# Antibody variants against the FDX-ACB domain of phenylalanine–tRNA ligase

The target is the FDX-ACB domain of the phenylalanine–tRNA ligase beta subunit from Cupriavidus pinatubonensis.

Target sequence: SKFPAAVRDLAVVVKQSVRVQDMLDSMRAALDKQGCGRFCQSLVLFDEFRPKAASAAIGADEKSLAFRVTLQDTGSTLQDETVDSAVRCMVDALGEAFQARLR

Starting antibody Fv, numbered sequentially along each chain: VH: QVQLVQSGAEVKKPGSSVKVSCKASGGSFSNHAYHWVRQAPGQGLEYLGYILSLYRAINYNEKFKGRVTITADKSTSTAYMELSSLRSEDTAVYYCARLGAYYYGGKTGYWGQGTMVTVSS VL: DVVMTQSPLSLPVTLGQPASISCRSSQSLVVYLGDNRLYWFQQRPGQSPRRLIYKASNRDSGVPDRFSGSGSGTDFTLKISRVEAEDVGVYYCMQGVAFHLTFGQGTKLEIK

In silico complex, binder last:
Amino acid sequence: SKFPAAVRDLAVVVKQSVRVQDMLDSMRAALDKQGCGRFCQSLVLFDEFRPKAASAAIGADEKSLAFRVTLQDTGSTLQDETVDSAVRCMVDALGEAFQARLR
Amino acid sequence: QVQLVQSGAEVKKPGSSVKVSCKASGGSFSNHAYHWVRQAPGQGLEYLGYILSLYRAINYNEKFKGRVTITADKSTSTAYMELSSLRSEDTAVYYCARLGAYYYGGKTGYWGQGTMVTVSS
Amino acid sequence: DVVMTQSPLSLPVTLGQPASISCRSSQSLVVYLGDNRLYWFQQRPGQSPRRLIYKASNRDSGVPDRFSGSGSGTDFTLKISRVEAEDVGVYYCMQGVAFHLTFGQGTKLEIK
Repeated sequence: SKFPAAVRDLAVVVKQSVRVQDMLDSMRAALDKQGCGRFCQSLVLFDEFRPKAASAAIGADEKSLAFRVTLQDTGSTLQDETVDSAVRCMVDALGEAFQARLR
Repeated sequence: QVQLVQSGAEVKKPGSSVKVSCKASGGSFSNHAYHWVRQAPGQGLEYLGYILSLYRAINYNEKFKGRVTITADKSTSTAYMELSSLRSEDTAVYYCARLGAYYYGGKTGYWGQGTMVTVSS
Repeated sequence: DVVMTQSPLSLPVTLGQPASISCRSSQSLVVYLGDNRLYWFQQRPGQSPRRLIYKASNRDSGVPDRFSGSGSGTDFTLKISRVEAEDVGVYYCMQGVAFHLTFGQGTKLEIK
């Protein structure tokens, strides 16, 4: 595409039992519902941390996950407001389904 | 248009269990979280846990872990909450609710009419 | 657990006068891009709760514009610009950040 991609990283904490694929599916569904699914070039997990013992930030039954979403429109430059709104919907979907919290 | 209809009031003895049902109508079932909240007479709201069956997501308030079980039956669009080893302190109205709108920024939440559970000897 | 503290717990108000309810959380409710996962519910006598406000300041559909929410971080306020008889009931704030959703103690609004 002639137009630049927008990249956003999300870092969240969930229970260790939450499946990564279910999280990816939930975020993708949120993008589609917002009308932004067509802009999504990639959505990938790129970092995972599982604590061996509880800490103030992350409990022993929790894990920290980082995702990277890449959005691009073939017909225009996506505005930051559009990208941020789409990412808000992804974050909200993770919260609703998995009680995910931002790190 | 979505309605959550709960099972009727129950009177239980200490040490027994109760299972409250919550039937959803007027919309899809498995892609929404169903939360359980109780309210003792004259008291505030207390959260029990939730289920979202599409993603097999279930979580409980740790205070009740071991005594509460939340399940769902997709074929009947019904969520269930079972509380075991009942005590007089468990006397309360038990509500099911779709609270999804508060995380996603949607338009409305839906609450059932409540189920009174009375625990007395 | 995130502790939610409401004040006042009892709020007698003269019809037509404003009312204000405070809610404080033991930790920040801010999430992505400044959104606050703070929600207000109204429970009229004998009824199930009803959501009024989501994400601190957004009214649900069908909620009169005399209701407004404000605040960010740990301090939040629900205001009723002119109290009507139908507003009698108990008001609860709720946080949506932690795994175990928690409510404030409730504020009972009564007409003097």

All structures and outcomes here are computed predictions, and none has been measured in an experiment.

## CDR-L3 and CDR-H2

Say we engineer light V97Y and light F99N into the binder. Gain, loss, or no real change in binding?

Prediction: A large loss. In the starting design, light Phe99 rests against target Val14, Lys15, Glu62 and Gln99, while light Val97 only grazes the surface. The variant cannot be placed reliably on the target. Losing the aromatic ring is a plausible cause, but the new bulk at light position 97 could also matter. The starting design remains the current lead.

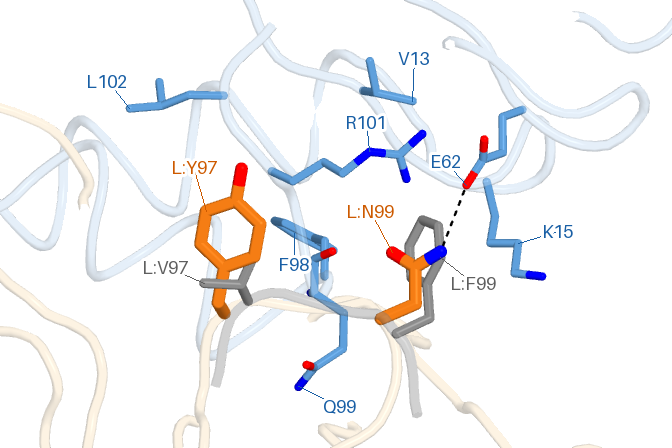
Light F99N and V97Y near target Lys15, Glu62, Gln99 and Arg101, with old side chains gray, new ones orange and target residues blue. Each close-up shows one of several predicted models, with close polar atoms joined by dashes; the description keeps to bonds found in a majority of the models.

Does heavy A57V weaken the interaction between the binder and the target?

Prediction: No, the interaction tightens. Both side chains touch target Phe98, and valine's extra methyl groups probably cover that ring better. Elsewhere, the backbones of heavy Tyr102 and Tyr103 gain hydrogen bonds to target Glu96, although heavy Arg56 loses its salt bridge to target Asp22. This variant becomes the current lead.

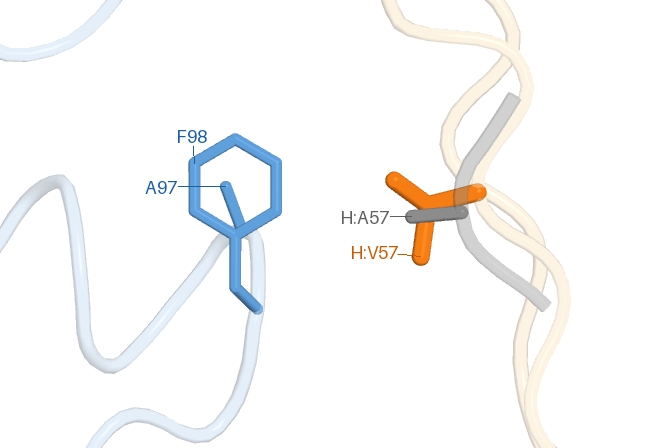
Heavy A57V beside target Ala97 and Phe98.

## The aromatic and charged positions of the loops

Does pairing light Y32R with light R37K help or hurt?

Prediction: It hurts badly. Light Tyr32 lies on a largely nonpolar patch of target Leu10, Val87, Arg88, Val91 and Leu102, and light Arg37 hydrogen-bonds to the backbone of target Val91 and Ala100. No dependable complex emerges for the variant. Arginine may suit that patch poorly, and lysine may fail to bridge the backbone sites. Neither mutation is kept.

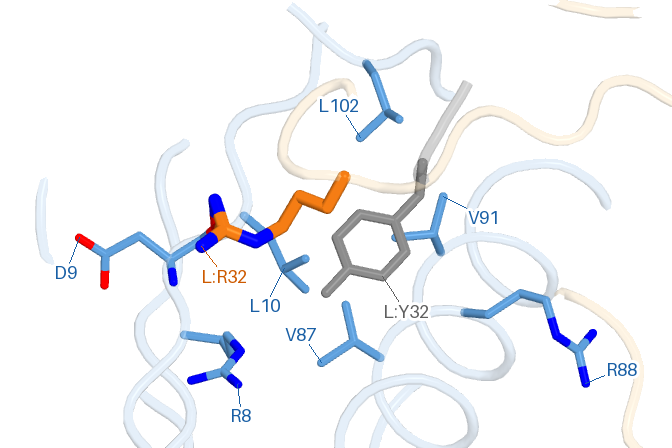
Light Y32R among target Leu10, Val87, Arg88, Val91 and Leu102.

What does heavy Y55I do to binding?

Prediction: It impairs binding. Heavy Tyr55 lies against target Asp22, Ser26 and Phe98. With isoleucine, the antibody docks differently, and this position meets target Cys36 and Thr82 instead. The broad ring may help hold the original orientation, and the current lead retains it.

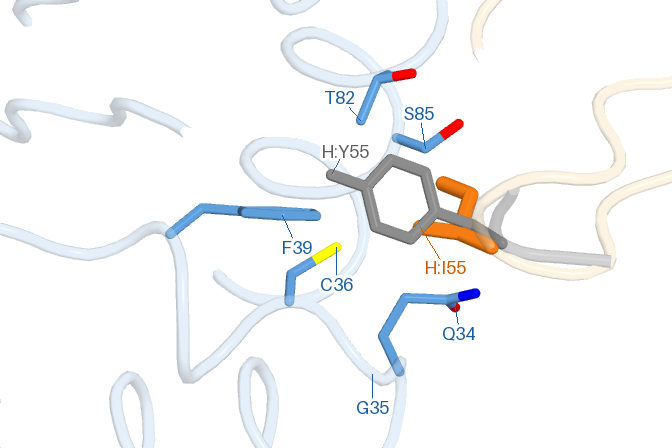
Heavy Y55I near target Cys36 and Thr82, with the old binder laid onto the new pose.

Suppose we introduce heavy G100A and light K55V. Gain, loss, or no real change?

Prediction: A large loss. Light Lys55 forms a salt bridge with target Asp92, which valine cannot do. Heavy Gly100 only brushes target Glu96, though glycine can permit loop shapes that alanine resists. The variant has no trustworthy pose, either mutation could be responsible, and both are dropped.

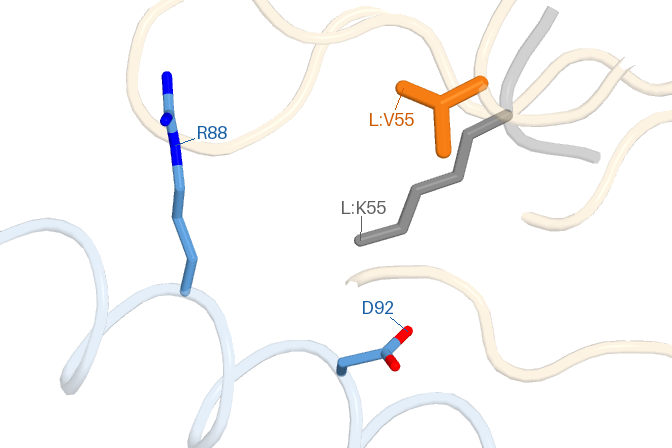
Light K55V beside target Arg88 and Asp92.

Do heavy Y104L and light F99Y weaken the interaction?

Prediction: Yes, they weaken it. Heavy Tyr104 hydrogen-bonds to target Ser26 and covers target Ala93, Glu96 and Ala97, whereas leucine finds no lasting contact. The backbones of heavy Tyr102 and Tyr103 also release target Glu96. Light Tyr99 adds hydrogen bonds to target Glu62 and the Lys15 backbone, so the cost seems likelier to come from the heavy chain. The pair is set aside.

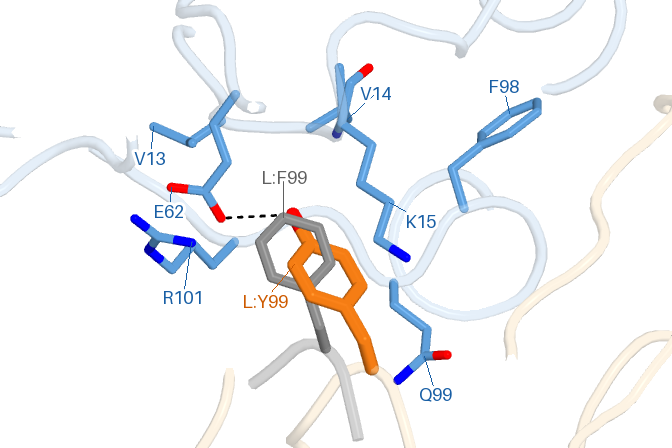
Light F99Y near target Lys15, Glu62 and Gln99.

Does combining heavy A101V with light Y32L help or hurt?

Prediction: It hurts greatly. In the current lead, the heavy Ala101 backbone bonds to target Glu96, and light Tyr32 spans the patch around target Val91. The variant finds no convincing placement. Leucine may be too small for that patch despite being nonpolar, or branched valine may distort the heavy loop. The current lead stands.

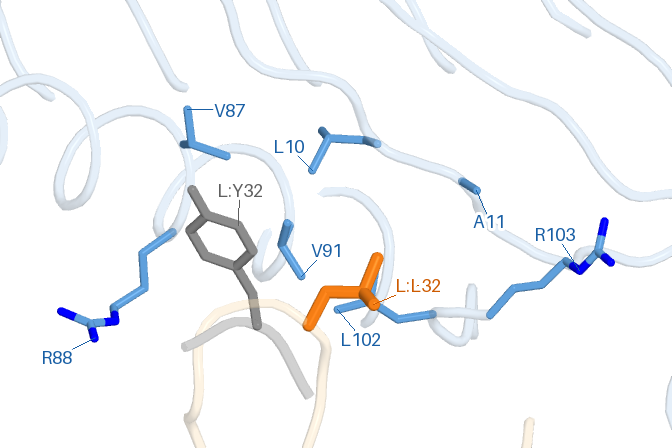
Light Y32L near target Leu10, Val87, Val91 and Leu102, with the variant laid onto the earlier design's pose.

What do heavy Y55N and light Y32G do to binding?

Prediction: They impair it severely. Each chain gives up a well-packed ring, and the antibody shifts to another pose. Heavy Asn55 merely skims target Val18, Asp22 and Phe98, while light Gly32 hardly reaches target Leu102 and Arg103. These small residues probably bury too little surface, and neither is carried forward.

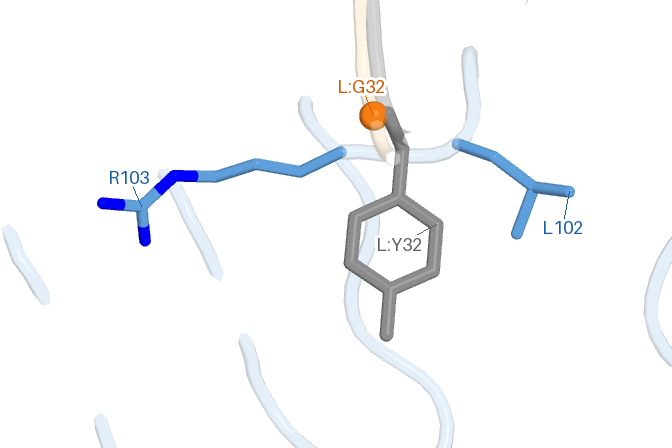
Light Y32G near target Leu102 and Arg103, with the old binder laid onto the new pose.

Say we make heavy Y103L and light F99Q. Gain, loss, or no real change?

Prediction: A large loss. Heavy Tyr103 sits against target Ala30, Lys33 and Ala93 and hydrogen-bonds to the target Ala29 backbone, while light Phe99 leans on target Lys15. The variant's position is too uncertain to read contacts from. Removing the rings may explain this, though the round cannot separate their effects. Both mutations are discarded.

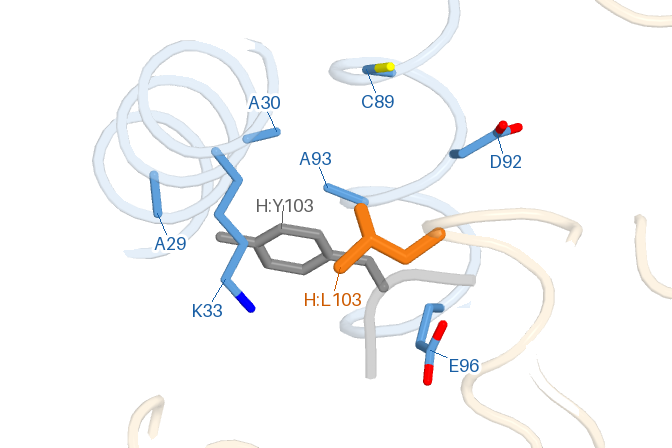
Heavy Y103L among target Ala29, Ala30, Lys33, Ala93 and Glu96.

Do heavy Y102N and light V97R weaken the interaction?

Prediction: Yes, drastically. Heavy Tyr102 bonds to target Glu96 through its backbone, which asparagine could in principle also do, and light Val97 has no persistent contact. Even so, the variant yields no reliable complex. The contacts do not explain this result, and the current lead is unchanged.

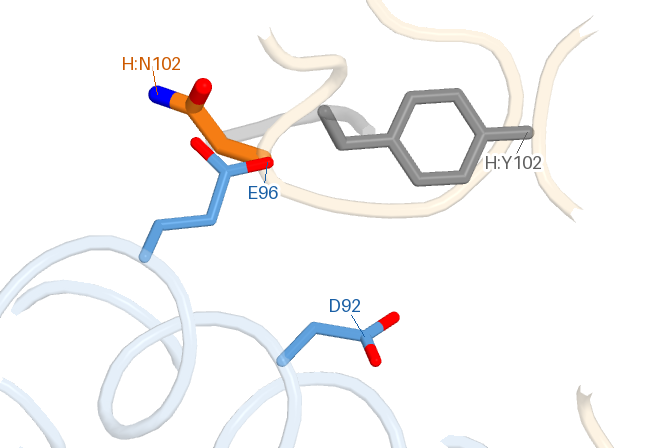
Heavy Y102N near target Asp92 and Glu96.

## The loops facing the target's C-terminal stretch

Does light A98G together with light F99Y help or hurt?

Prediction: It helps. Light position 98 only grazes target Gln99, before and after. Light Tyr99 keeps the ring against target Lys15, also packs against target Glu62 and Gln99, and hydrogen-bonds to target Glu62 and Arg101. Its hydroxyl plausibly suits this polar site, although heavy Tyr103 and Tyr104 lose some contacts. Because F99Y also appears in a weaker variant alongside heavy Y104L, the credit belongs to the pair, and both join the current lead.

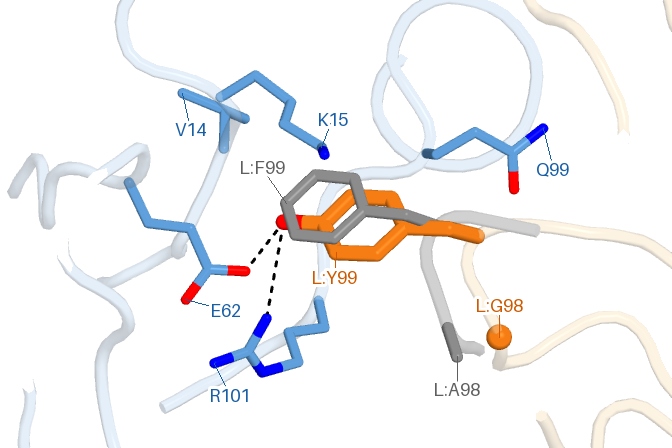
Light F99Y and A98G near target Lys15, Glu62, Gln99 and Arg101.

What do heavy L52F and light V31I do to binding?

Prediction: They enhance it greatly. Heavy Phe52 extends leucine's contact with target Ala97 to Glu96. Light Ile31 settles against target Arg101 and Leu102, where valine scarcely reaches the latter. The heavy Ala33 backbone gains a hydrogen bond to target Glu96, and light Arg37 trades a salt bridge with target Asp92 for a bond to the target Ala100 backbone. The larger nonpolar side chains seem to fill spare room, though their separate shares are unknown. Both enter the current lead.

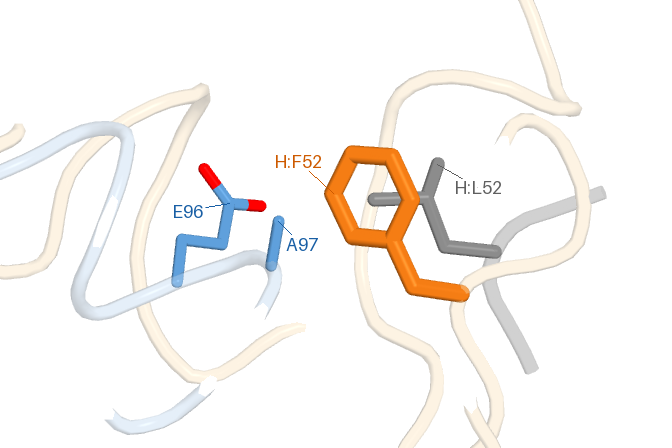
Heavy L52F beside target Glu96 and Ala97.

## The heavy-chain loops and CDR-L1

Say we engineer heavy H32Y into the binder. Gain, loss, or no real change?

Prediction: A loss. Heavy His32 lightly touches target Glu96, while tyrosine makes no stable contact. Neighbouring heavy Ala33 also loses its backbone bond to that glutamate. The larger ring may disturb the loop while offering nothing in return, so histidine stays.

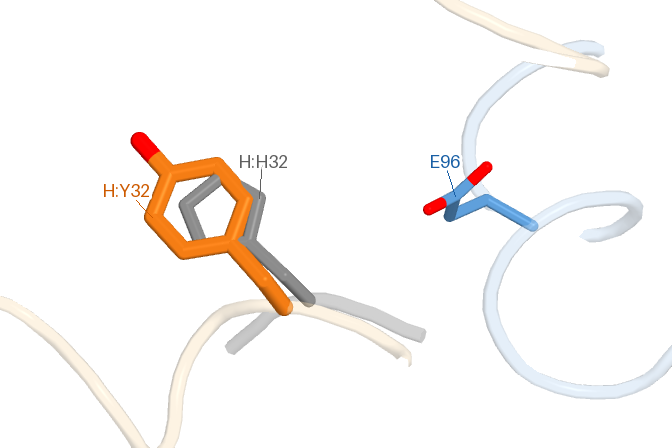
Heavy H32Y near target Glu96.

Do heavy F52M and heavy Y104N weaken the interaction?

Prediction: Yes, they weaken it. Heavy Met52 still touches target Ala97 but lacks phenylalanine's contact with target Glu96. Heavy Tyr104 has no lasting contact in the current lead, and asparagine there only brushes target Asp92. Reduced packing at heavy position 52 is a reasonable explanation, though a change in CDR-H3 shape is also possible. Neither mutation is kept.

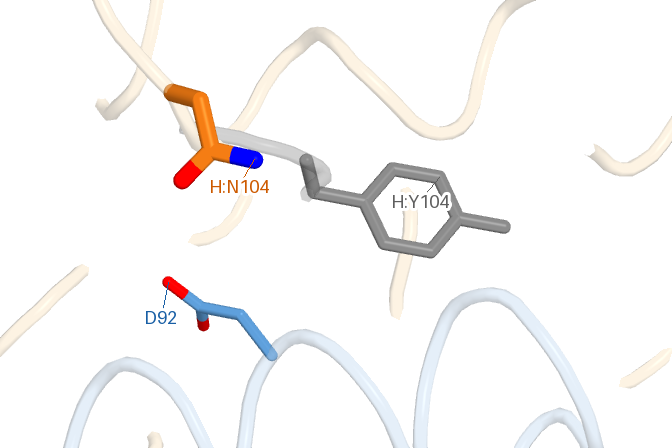
Heavy Y104N near target Asp92, with the old binder laid onto the new pose.

Does heavy F52A with light Y32F help or hurt?

Prediction: It hurts badly. Heavy Ala52 hardly reaches target Ala97, while light Phe32 keeps most of tyrosine's patch but loses target Leu10. Hydrogen bonds from heavy Ala33 to target Glu96 and from heavy Tyr55 to the target Ser26 backbone disappear, although heavy Arg56 regains its salt bridge with target Asp22. The missing heavy-chain ring and light-chain hydroxyl may both contribute. The current lead stands.

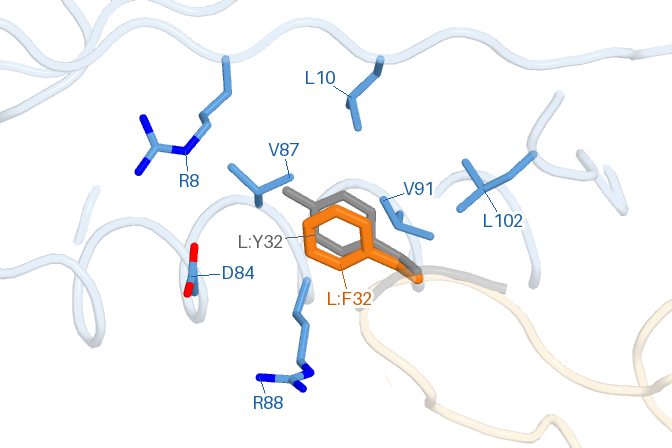
Light Y32F among target Leu10, Val87, Arg88, Val91 and Leu102.

What do heavy H32Y and heavy Y104G do to binding?

Prediction: They impair it. Heavy position 32 swaps a faint contact with target Glu96 for one with target Lys33, and heavy position 104 has no steady contact either way. Light Ile31 even gains packing against target Val91. The contacts explain little, but the result agrees with that of heavy H32Y alone. The pair is dropped.

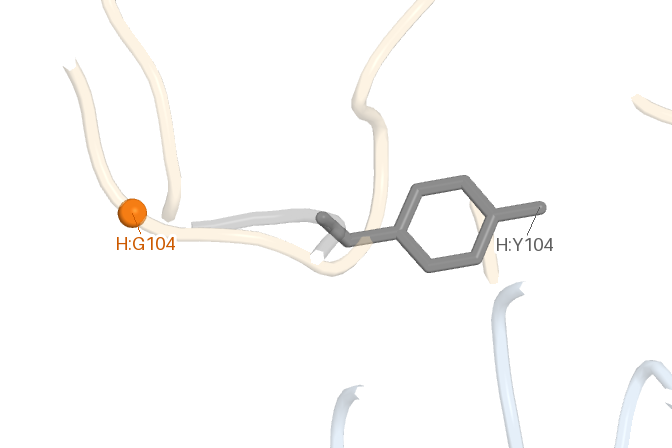
Heavy Y104G, with the old binder laid onto the new pose and no target residue close enough to draw.

Suppose we introduce heavy F52P and light D35G. Gain, loss, or no real change?

Prediction: A large loss. The mutations remove the heavy Phe52 ring from target Glu96 and Ala97, along with the salt bridge between light Asp35 and target Arg88. No credible pose remains. Proline may also bend CDR-H2, and any relief of repulsion between light Asp35 and target Asp92 appears insufficient. Neither mutation is carried forward.

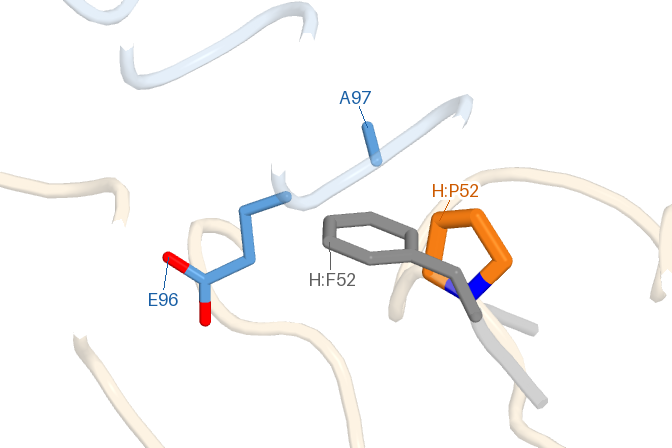
Heavy F52P beside target Glu96 and Ala97.

## The whole interface

The best design overall carries heavy L52F and A57V with light V31I, A98G and F99Y. It is predicted to bind far better than the start, and its interface is modelled with confidence.

Final sequence: VH: QVQLVQSGAEVKKPGSSVKVSCKASGGSFSNHAYHWVRQAPGQGLEYLGYIFSLYRVINYNEKFKGRVTITADKSTSTAYMELSSLRSEDTAVYYCARLGAYYYGGKTGYWGQGTMVTVSS VL: DVVMTQSPLSLPVTLGQPASISCRSSQSLVIYLGDNRLYWFQQRPGQSPRRLIYKASNRDSGVPDRFSGSGSGTDFTLKISRVEAEDVGVYYCMQGVGYHLTFGQGTKLEIK

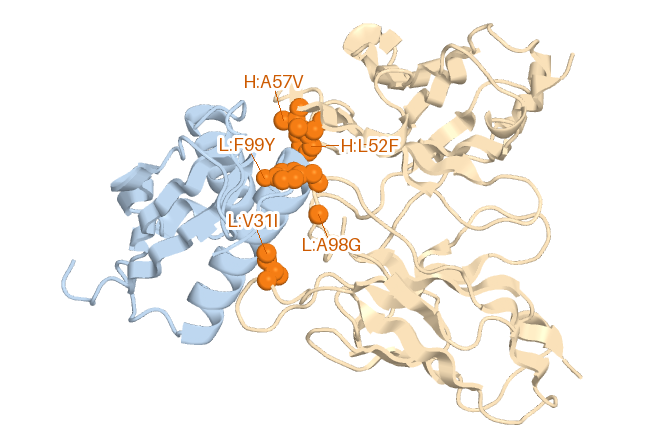
The final complex, with the target pale blue, the binder pale orange and side chains that differ from the start shown as orange spheres.

What does this target want from a binder?

On the heavy chain, the predictions favor nonpolar and aromatic cover over target Glu96, Ala97 and Phe98, supplied by Tyr50, Phe52, Tyr55 and Val57. Heavy Tyr103 covers the neighbouring surface around target Ala30 and Ala93. Histidine is preferred to tyrosine at heavy position 32, beside the backbone bond from heavy Ala33 to target Glu96.

On the light chain, they favor Ile31 and Tyr32 against the patch around target Val91 and Leu102, and Gly98 paired with Tyr99, whose ring and hydroxyl meet target Lys15 and Glu62. They also favor keeping light Asp35 opposite target Arg88, light Lys55 opposite target Asp92, and light Arg37 against the target backbone.

The predictions disfavor replacing the contacting rings with small or nonaromatic residues, removing those light-chain charge pairs, and adding bulk at light position 97, although most of that evidence comes from paired mutations. They favor modestly enlarging side chains that already face the target while leaving the surrounding aromatic and polar contacts in place.